Side-chain changes in a nanobody modelled against RuvC

The binder covers a patch of the crossover junction endodeoxyribonuclease RuvC from a Terrabacteria-group organism. The patch consists of two helical stretches and the loop residues that follow them, and it mixes charged side chains with nonpolar ones. The binder is a 117-residue nanobody (VHH), numbered sequentially along its chain. All structures and effects described here come from computer models, and none has been checked by experiment.

Target sequence: MNRTRPPLTVVGLDPGLANLGLGAVREVGRAVTLLGAKLVRTSPSAEQSARLETLYREVSRFFALYEPDVLALEGQYFHRQREVAFKVGQACGVCLLAAQEHGLEVVEYGPMQVKQALVGTGRASKAQVGYMVRATLGLKETPESHHVADALALALTHLSARQFQLLR

Starting nanobody: QVQLQESGGGLVQPGGSLRLSCAASGFISDAVLVRWYRQAPGEEREFVAFIINRGGDINYADSVKGRFTISRDNGKNTLYLQMNSLKPEDTAVYFCVALRGRDYRSWGQGTQVTVSS

This is the structural model for those sequences.
Amino acid sequence: MNRTRPPLTVVGLDPGLANLGLGAVREVGRAVTLLGAKLVRTSPSAEQSARLETLYREVSRFFALYEPDVLALEGQYFHRQREVAFKVGQACGVCLLAAQEHGLEVVEYGPMQVKQALVGTGRASKAQVGYMVRATLGLKETPESHHVADALALALTHLSARQFQLLR
Amino acid sequence: QVQLQESGGGLVQPGGSLRLSCAASGFISDAVLVRWYRQAPGEEREFVAFIINRGGDINYADSVKGRFTISRDNGKNTLYLQMNSLKPEDTAVYFCVALRGRDYRSWGQGTQVTVSS
């Protein structure tokens, strides 16, 4: 008989060494609001370990600012690919360490799950996903960075998945 | 687990200053971050300031920036909040909180700050 869900704050994270997207959203009742968003950039000319340290510090700060309950990440979609997949994995590792330190639950979603949750079809375009992010959060414009848009999409996907987990 | 005790609250006139202390029974350096919150009667808890242990990154709520300073003394396991230029809007119970990884948060009991003519 319980129809009320407790408030939930979710951070979505689109990992990458050069560009890392962060988006924080909060659901209270049926209302979903944007708390904050950030694009973290690192220079390709900097030492790789220094770039990873920058990601760690900025992600940790973002978690401290918004106090999420859950970190939503993109799944293992790119594990079979080249050097780029390896660098994404390094960025993910740093983010997972920060999430552990902040006591976050970590969940993963694949690209088709995100498209299905936000647009209603796994064949949706990125533009359709971006539009749904903007519409759901009441933004005047789609986020300038697609990394931030993807991070927000991951967070919103978790809120959708949470609805199914709470139904019994 | 860090056990926390706040002190230093009291009644002060607008424009005055107070220094809050948060004493820890364990090493505060084991926390991932330590922060101050405040809560006025009938209102939700409001973030005031935090310090992240690794790297020392500090942040303040916009409403207190420039007036409040967070600091710590790991040798004494103590966190401080220096509050200057106090306003009636700063009236609240102030809490310190330590976050120590996935398993727990430690809360203090709070100390009352009242800014009133």

At the start, the binder's CDR1 reaches target A64, E67, E101 and H102. Its CDR2 lies along the helix bearing target Y56, R61, A64 and L65, and its CDR3 meets target E67 and E101 through G103. Framework residue Y37 of the binder also hydrogen-bonds to target E67. Each variant is made from the best design so far and compared with it.

The first variant is F50W/N59Y, both in CDR2. Binder F50 rests against target A64 and L65, while binder N59 only grazes target R61 and L65. The predicted effect is strongly unfavorable for binding. The model cannot place this variant reliably, so its contacts are unknown. Two larger rings may crowd the helix, but their effects cannot be separated.

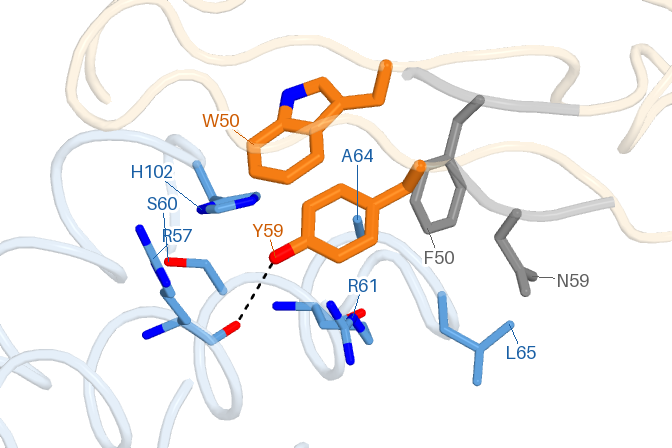
F50W/N59Y near target R61, A64 and L65, with old side chains in gray, new ones in orange and target residues in blue. In every panel, a dashed line is a polar contact in that particular model; the text goes by what most predictions agree on, which may be fewer bonds.

R35E/G101T alters CDR1 and CDR3. Binder R35 forms a salt bridge with target E67 and a hydrogen bond to the backbone of target A64, and binder G101 shares a backbone hydrogen bond with target E101. In terms of binding, the pair presumably makes the binder far inferior to the best design so far. No dependable placement emerges. Glutamate would face target E67 with a like charge, a plausible cause, though the threonine may contribute.

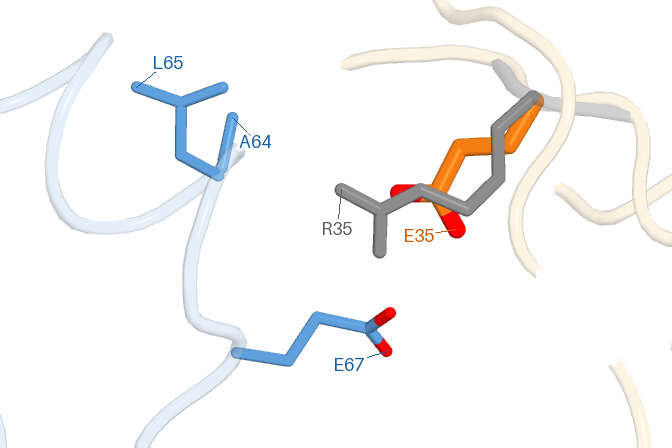
R35E near target A64, L65 and E67, with the variant laid onto the earlier design's pose.

F50G removes the binder ring that covers target A64 and L65. Once it is introduced, the nanobody is predicted to become a much weaker binder. Its position on the target is uncertain. This single change shows that the model depends on F50, probably because glycine leaves the nonpolar spot on the helix uncovered.

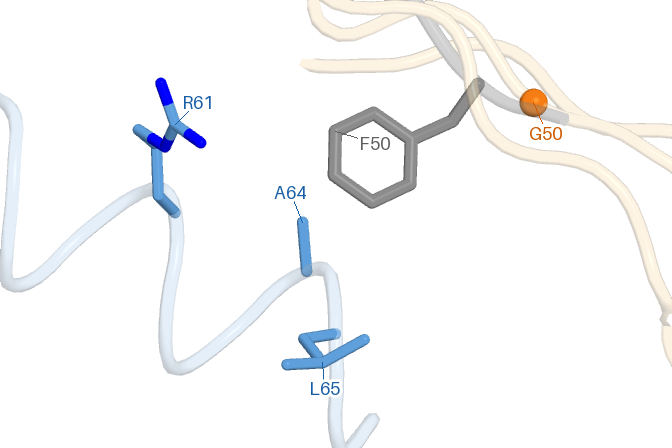
F50G near target R61, A64 and L65.

R35H/N59Y replaces the binder arginine that holds target E67 and the A64 backbone, along with the asparagine at the edge of target R61 and L65. The variant's affinity is estimated to be far lower than that of the best design so far. The complex is too uncertain to yield contacts. Histidine is shorter than arginine and mostly uncharged, so it would probably lose the salt bridge, but N59Y could share the blame.

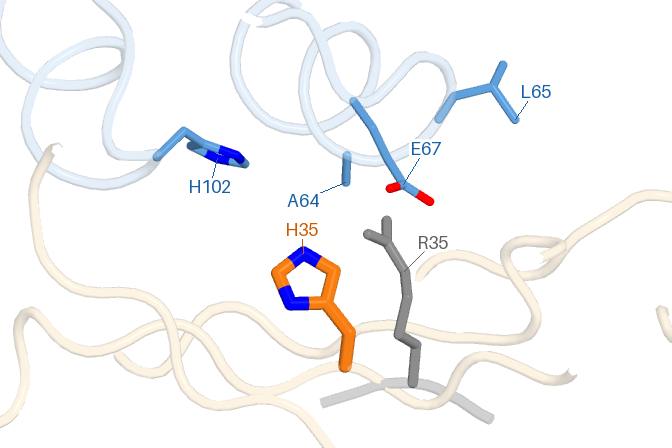
R35H near target A64, L65 and E67.

L33F enlarges a CDR1 side chain that touches target A64. As far as binding goes, the change is predicted to be detrimental. The model settles on no clear arrangement. A rigid aromatic ring may fit poorly in the space that leucine occupies.

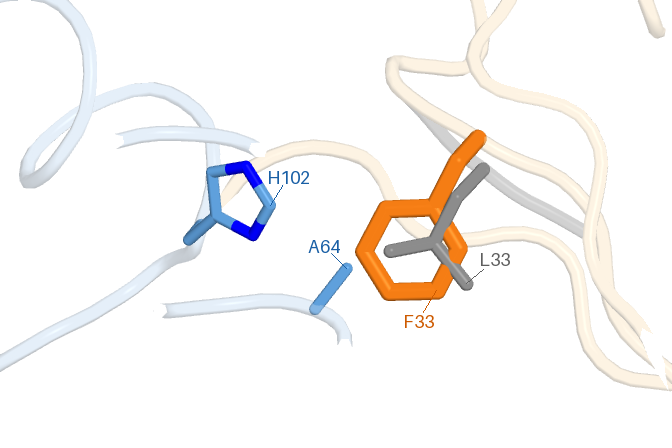
L33F near target A64 and H102.

R54F/R102K changes two binder arginines: R54 in CDR2 lies against target Y56, and R102 in CDR3 against target G103. The computed binding outcome is a wash. Phenylalanine still meets target Y56, and lysine still meets target G103. Both contacts seem to accept another side chain able to lie along the same surface. The changes are not kept.

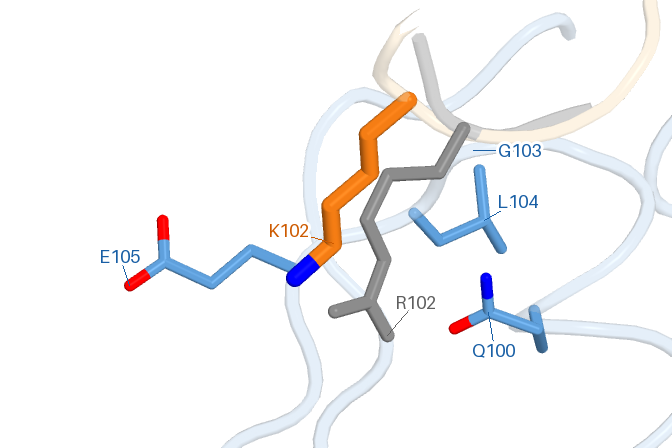
R102K near target Q100, G103 and L104.

D57L places a nonpolar residue in CDR2, where the binder's aspartate forms a salt bridge with target R61. The predicted effect is unfavorable for binding. There is no trustworthy model of the new contacts. Leucine offers no negative charge to an arginine-bearing part of the helix, which is the likely cost.

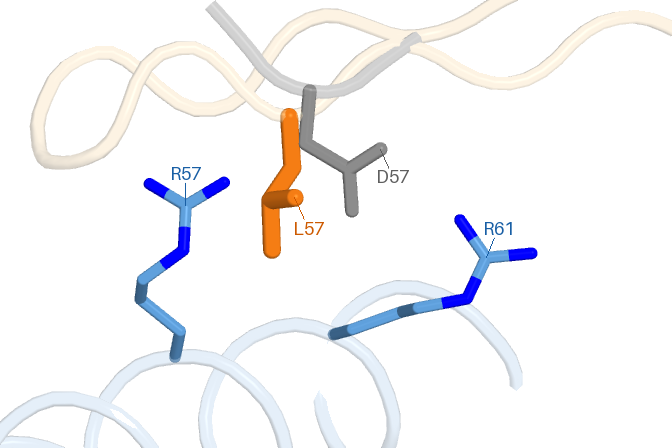
D57L near target R57 and R61.

L33N puts a small polar residue in place of the binder leucine beside target A64. For binding, this presumably leaves the nanobody inferior to the best design so far. Its placement is again unresolved. With phenylalanine also faring worse, the position appears to suit a medium-sized aliphatic side chain.

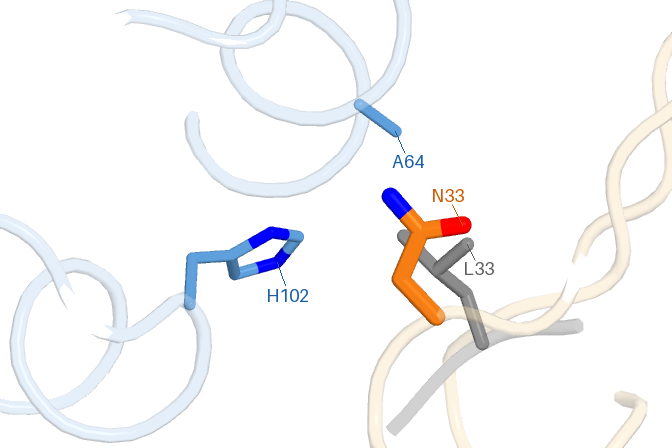
L33N near target A64 and H102.

F50I/R102K changes the binder ring over target A64 and L65 and the arginine next to target G103. With both introduced, the nanobody is expected to become a much weaker binder. No reliable complex is obtained. R102K was tolerated alongside R54F, so suspicion falls on F50I. Isoleucine is nonpolar, but it may lack the reach and flat face of phenylalanine.

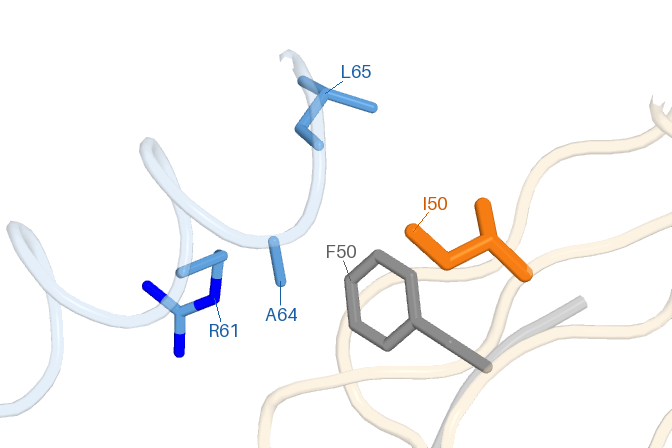
F50I near target R61, A64 and L65.

L99R/G101T alters CDR3, where binder L99 leans on target H102 and binder G101 bonds to the backbone of target E101. Affinity is estimated to be lower than that of the best design so far. The model leaves the binding geometry in doubt. Arginine brings charge into a nonpolar contact, and threonine restricts a backbone that glycine left flexible, so either could be responsible.

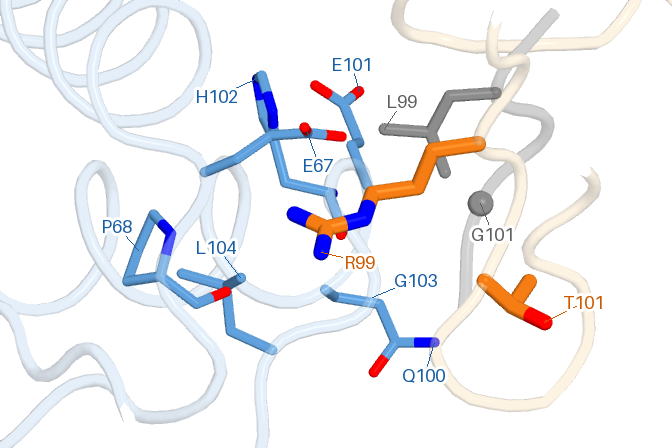
L99R/G101T near target E101, H102 and G103.

I52L shifts the branch point of a CDR2 side chain that touches target A64. As far as binding goes, the change is computed to be beneficial. Leucine keeps that contact and also reaches target S60 and R61. The two residues are the same size, so shape is the likely reason: branching farther from the backbone seems to let leucine spread along the helix. The I52L variant becomes the best design so far.

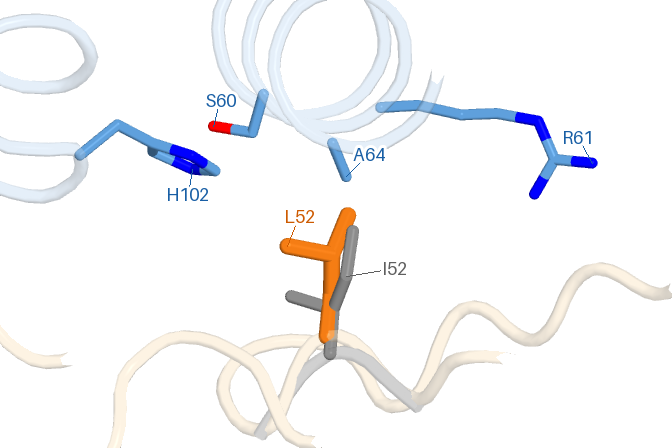
I52L near target S60, R61 and A64.

F50I/R54I is made on this new background. Binder F50 covers target A64 and L65, and binder R54, still against target Y56, now also forms a salt bridge with target E101. The predicted binding outcome is a large loss. The variant cannot be positioned with confidence. This echoes the earlier variant containing F50I, although losing the R54 salt bridge may add to the damage.

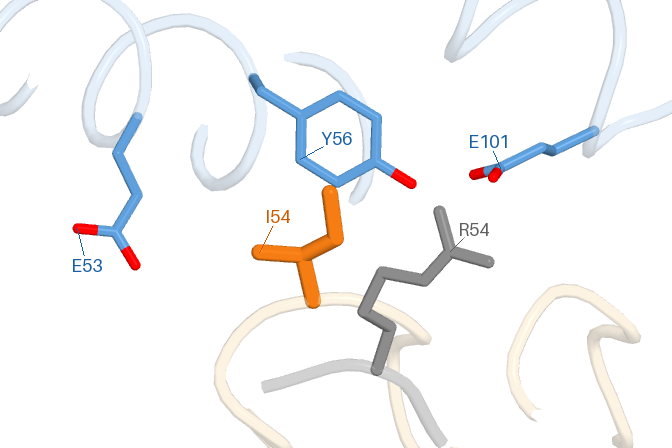
R54I near target E53, Y56 and E101.

Y104R changes a CDR3 residue that has no lasting contact with the target. The predicted effect is neutral for binding. Arginine finds no steady partner either, which suggests that the position lies outside the working interface. The tyrosine stays.

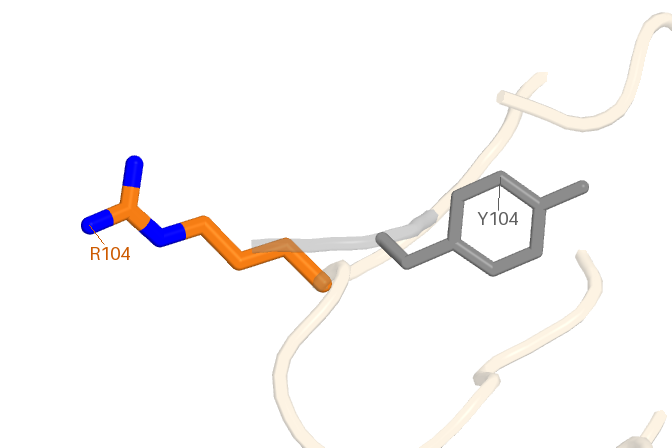
Y104R, with no target residue close enough to be drawn.

L99G/G101S removes the binder side chain that meets target H102 and replaces the glycine bonded to the backbone of target E101. In terms of binding, the pair presumably makes the binder far inferior to the best design so far. No credible arrangement is found. Losing the leucine's nonpolar surface is a reasonable explanation, but both variants at binder position 99 also alter G101, so the two positions cannot be judged apart.

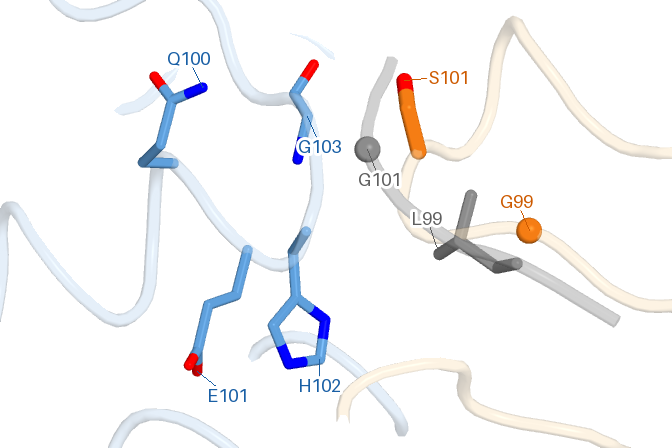
L99G/G101S near target Q100, E101, H102 and G103, with the variant laid onto the earlier design's pose.

D57W replaces a binder aspartate that, in the current design, only brushes target R57 and R61. Once it is introduced, the nanobody is predicted to become a weaker binder. Tryptophan does lie against both arginines, and binder R35 gains a contact with target A64, so the contacts do not explain the result. Like leucine earlier, tryptophan removes a negative charge near two positive ones, which may matter more than the added surface.

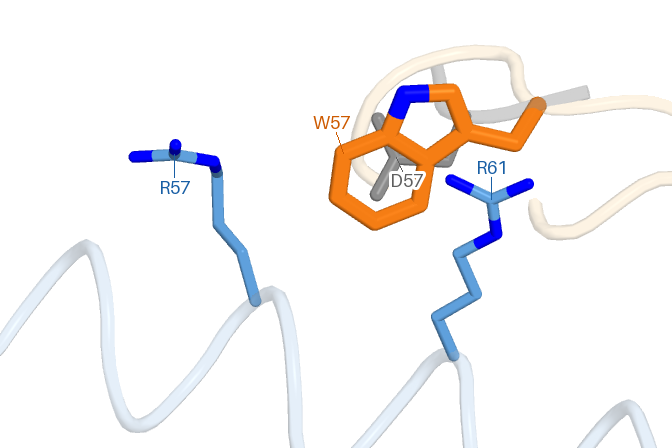
D57W near target R57 and R61.

F50N/L52I makes the binder residue over target A64 and L65 polar, and returns the leucine along target S60, R61 and A64 to isoleucine. The variant's affinity is estimated to be far lower than that of the best design so far. Its contacts cannot be read with any certainty. Both changes probably cost something, since one undoes a predicted gain and the other strips the ring from a nonpolar spot.

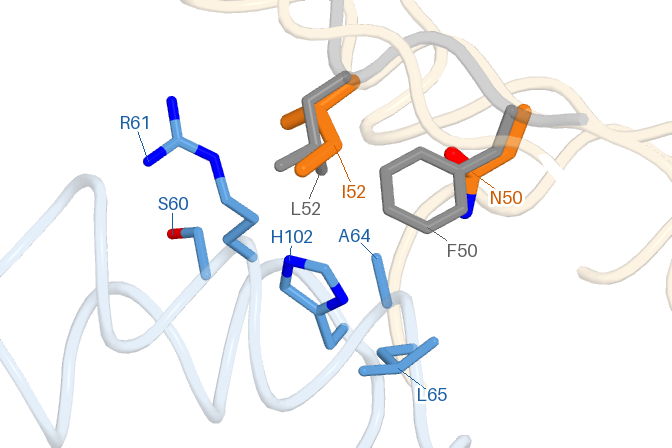
F50N/L52I near target S60, R61, A64 and L65.

G55F/R100F introduces two aromatic rings. Binder G55 in CDR2 has no steady contact with the target, and binder R100 in CDR3 only skims target E101. As far as binding goes, the pair is predicted to be beneficial. Binder F55 settles against target Y56 and R57, while F100 makes no lasting contact. Binder R54 gains a hydrogen bond to target Y56, and binder G101 loses its backbone bond to target E101. A ring suits both a tyrosine and the flat end of an arginine, making F55 the likelier source of the gain, though neither change is tried alone. Both are carried forward.

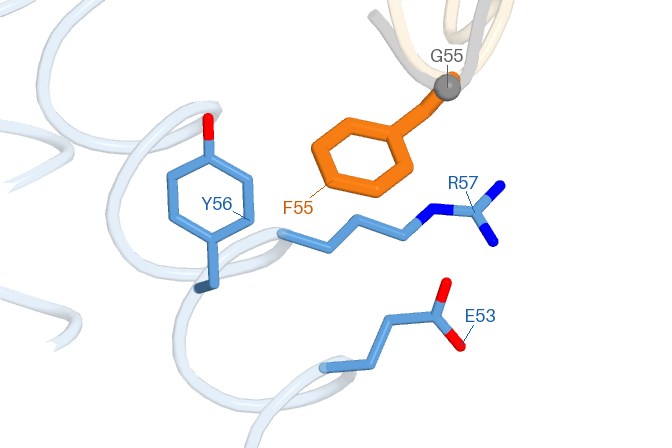
G55F near target E53, Y56 and R57.

N53P/R102K alters CDR2 and CDR3. Binder N53 has no steady target contact, while binder R102 now touches target Q100 and G103 and hydrogen-bonds to the backbone of target L104. The computed binding outcome is a gain. Proline also stays clear of the target. Lysine keeps the contacts with target Q100 and G103, and a backbone-to-backbone hydrogen bond with Q100 replaces the bond to L104. Binder L33 now reaches target H102 as well. Proline may stiffen CDR2, or lysine may let CDR3 sit differently, but the credit cannot be assigned. Both changes are kept.

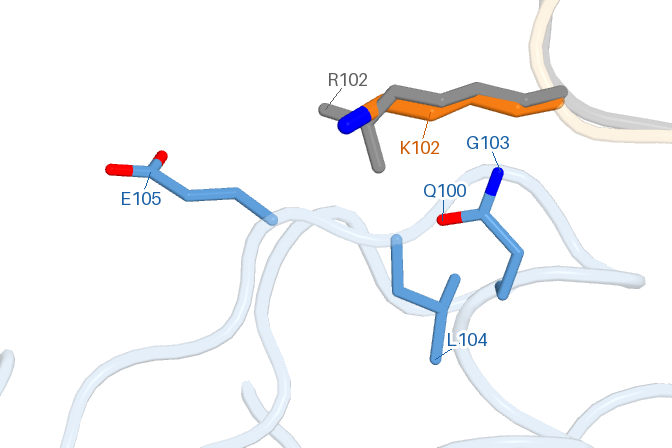
R102K near target Q100, G103 and L104.

The best design overall carries I52L/N53P/G55F/R100F/R102K. It is predicted to bind far better than the starting nanobody, although the modelled interface is only moderately certain.

Final nanobody: QVQLQESGGGLVQPGGSLRLSCAASGFISDAVLVRWYRQAPGEEREFVAFILPRFGDINYADSVKGRFTISRDNGKNTLYLQMNSLKPEDTAVYFCVALFGKDYRSWGQGTQVTVSS

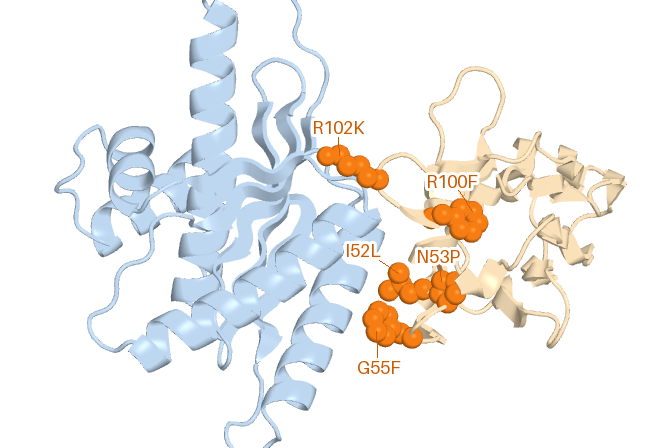
The final complex, with the target in pale blue, the binder in pale orange and the side chains that differ from the start as orange spheres.

For this target, the predictions favor nonpolar cover over A64 and L65, bordered by matching charges. Binder position 50 is best left as phenylalanine, since every variant replacing it, whether with a larger, smaller or polar residue, fares far worse. Leucine is preferred at binder 33 over phenylalanine or asparagine, and at binder 52 over isoleucine, though in the final model L52 contacts only target R61. Around this center, binder R35 and Y37 hold target E67, binder R54 pairs with target E101 and bonds to Y56, binder D57 forms a salt bridge with target R57, and binder N59 bonds to target R61.

At the edges, the predictions favor an aromatic ring at binder 55 against target Y56 and R57, and nonpolar binder residues V32, L33 and L99 around target H102. Binder K102 lies along target Q100 and G103. The support for F55, L99 and K102, like that for R35, comes from paired changes and is less direct. The models argue against removing the positive charge facing target E67, trading binder D57 for a hydrophobic residue, or replacing binder L99 and G101 together. Extra contact alone does not ensure a predicted gain, and the favored side chains match the local shape and charge of the target.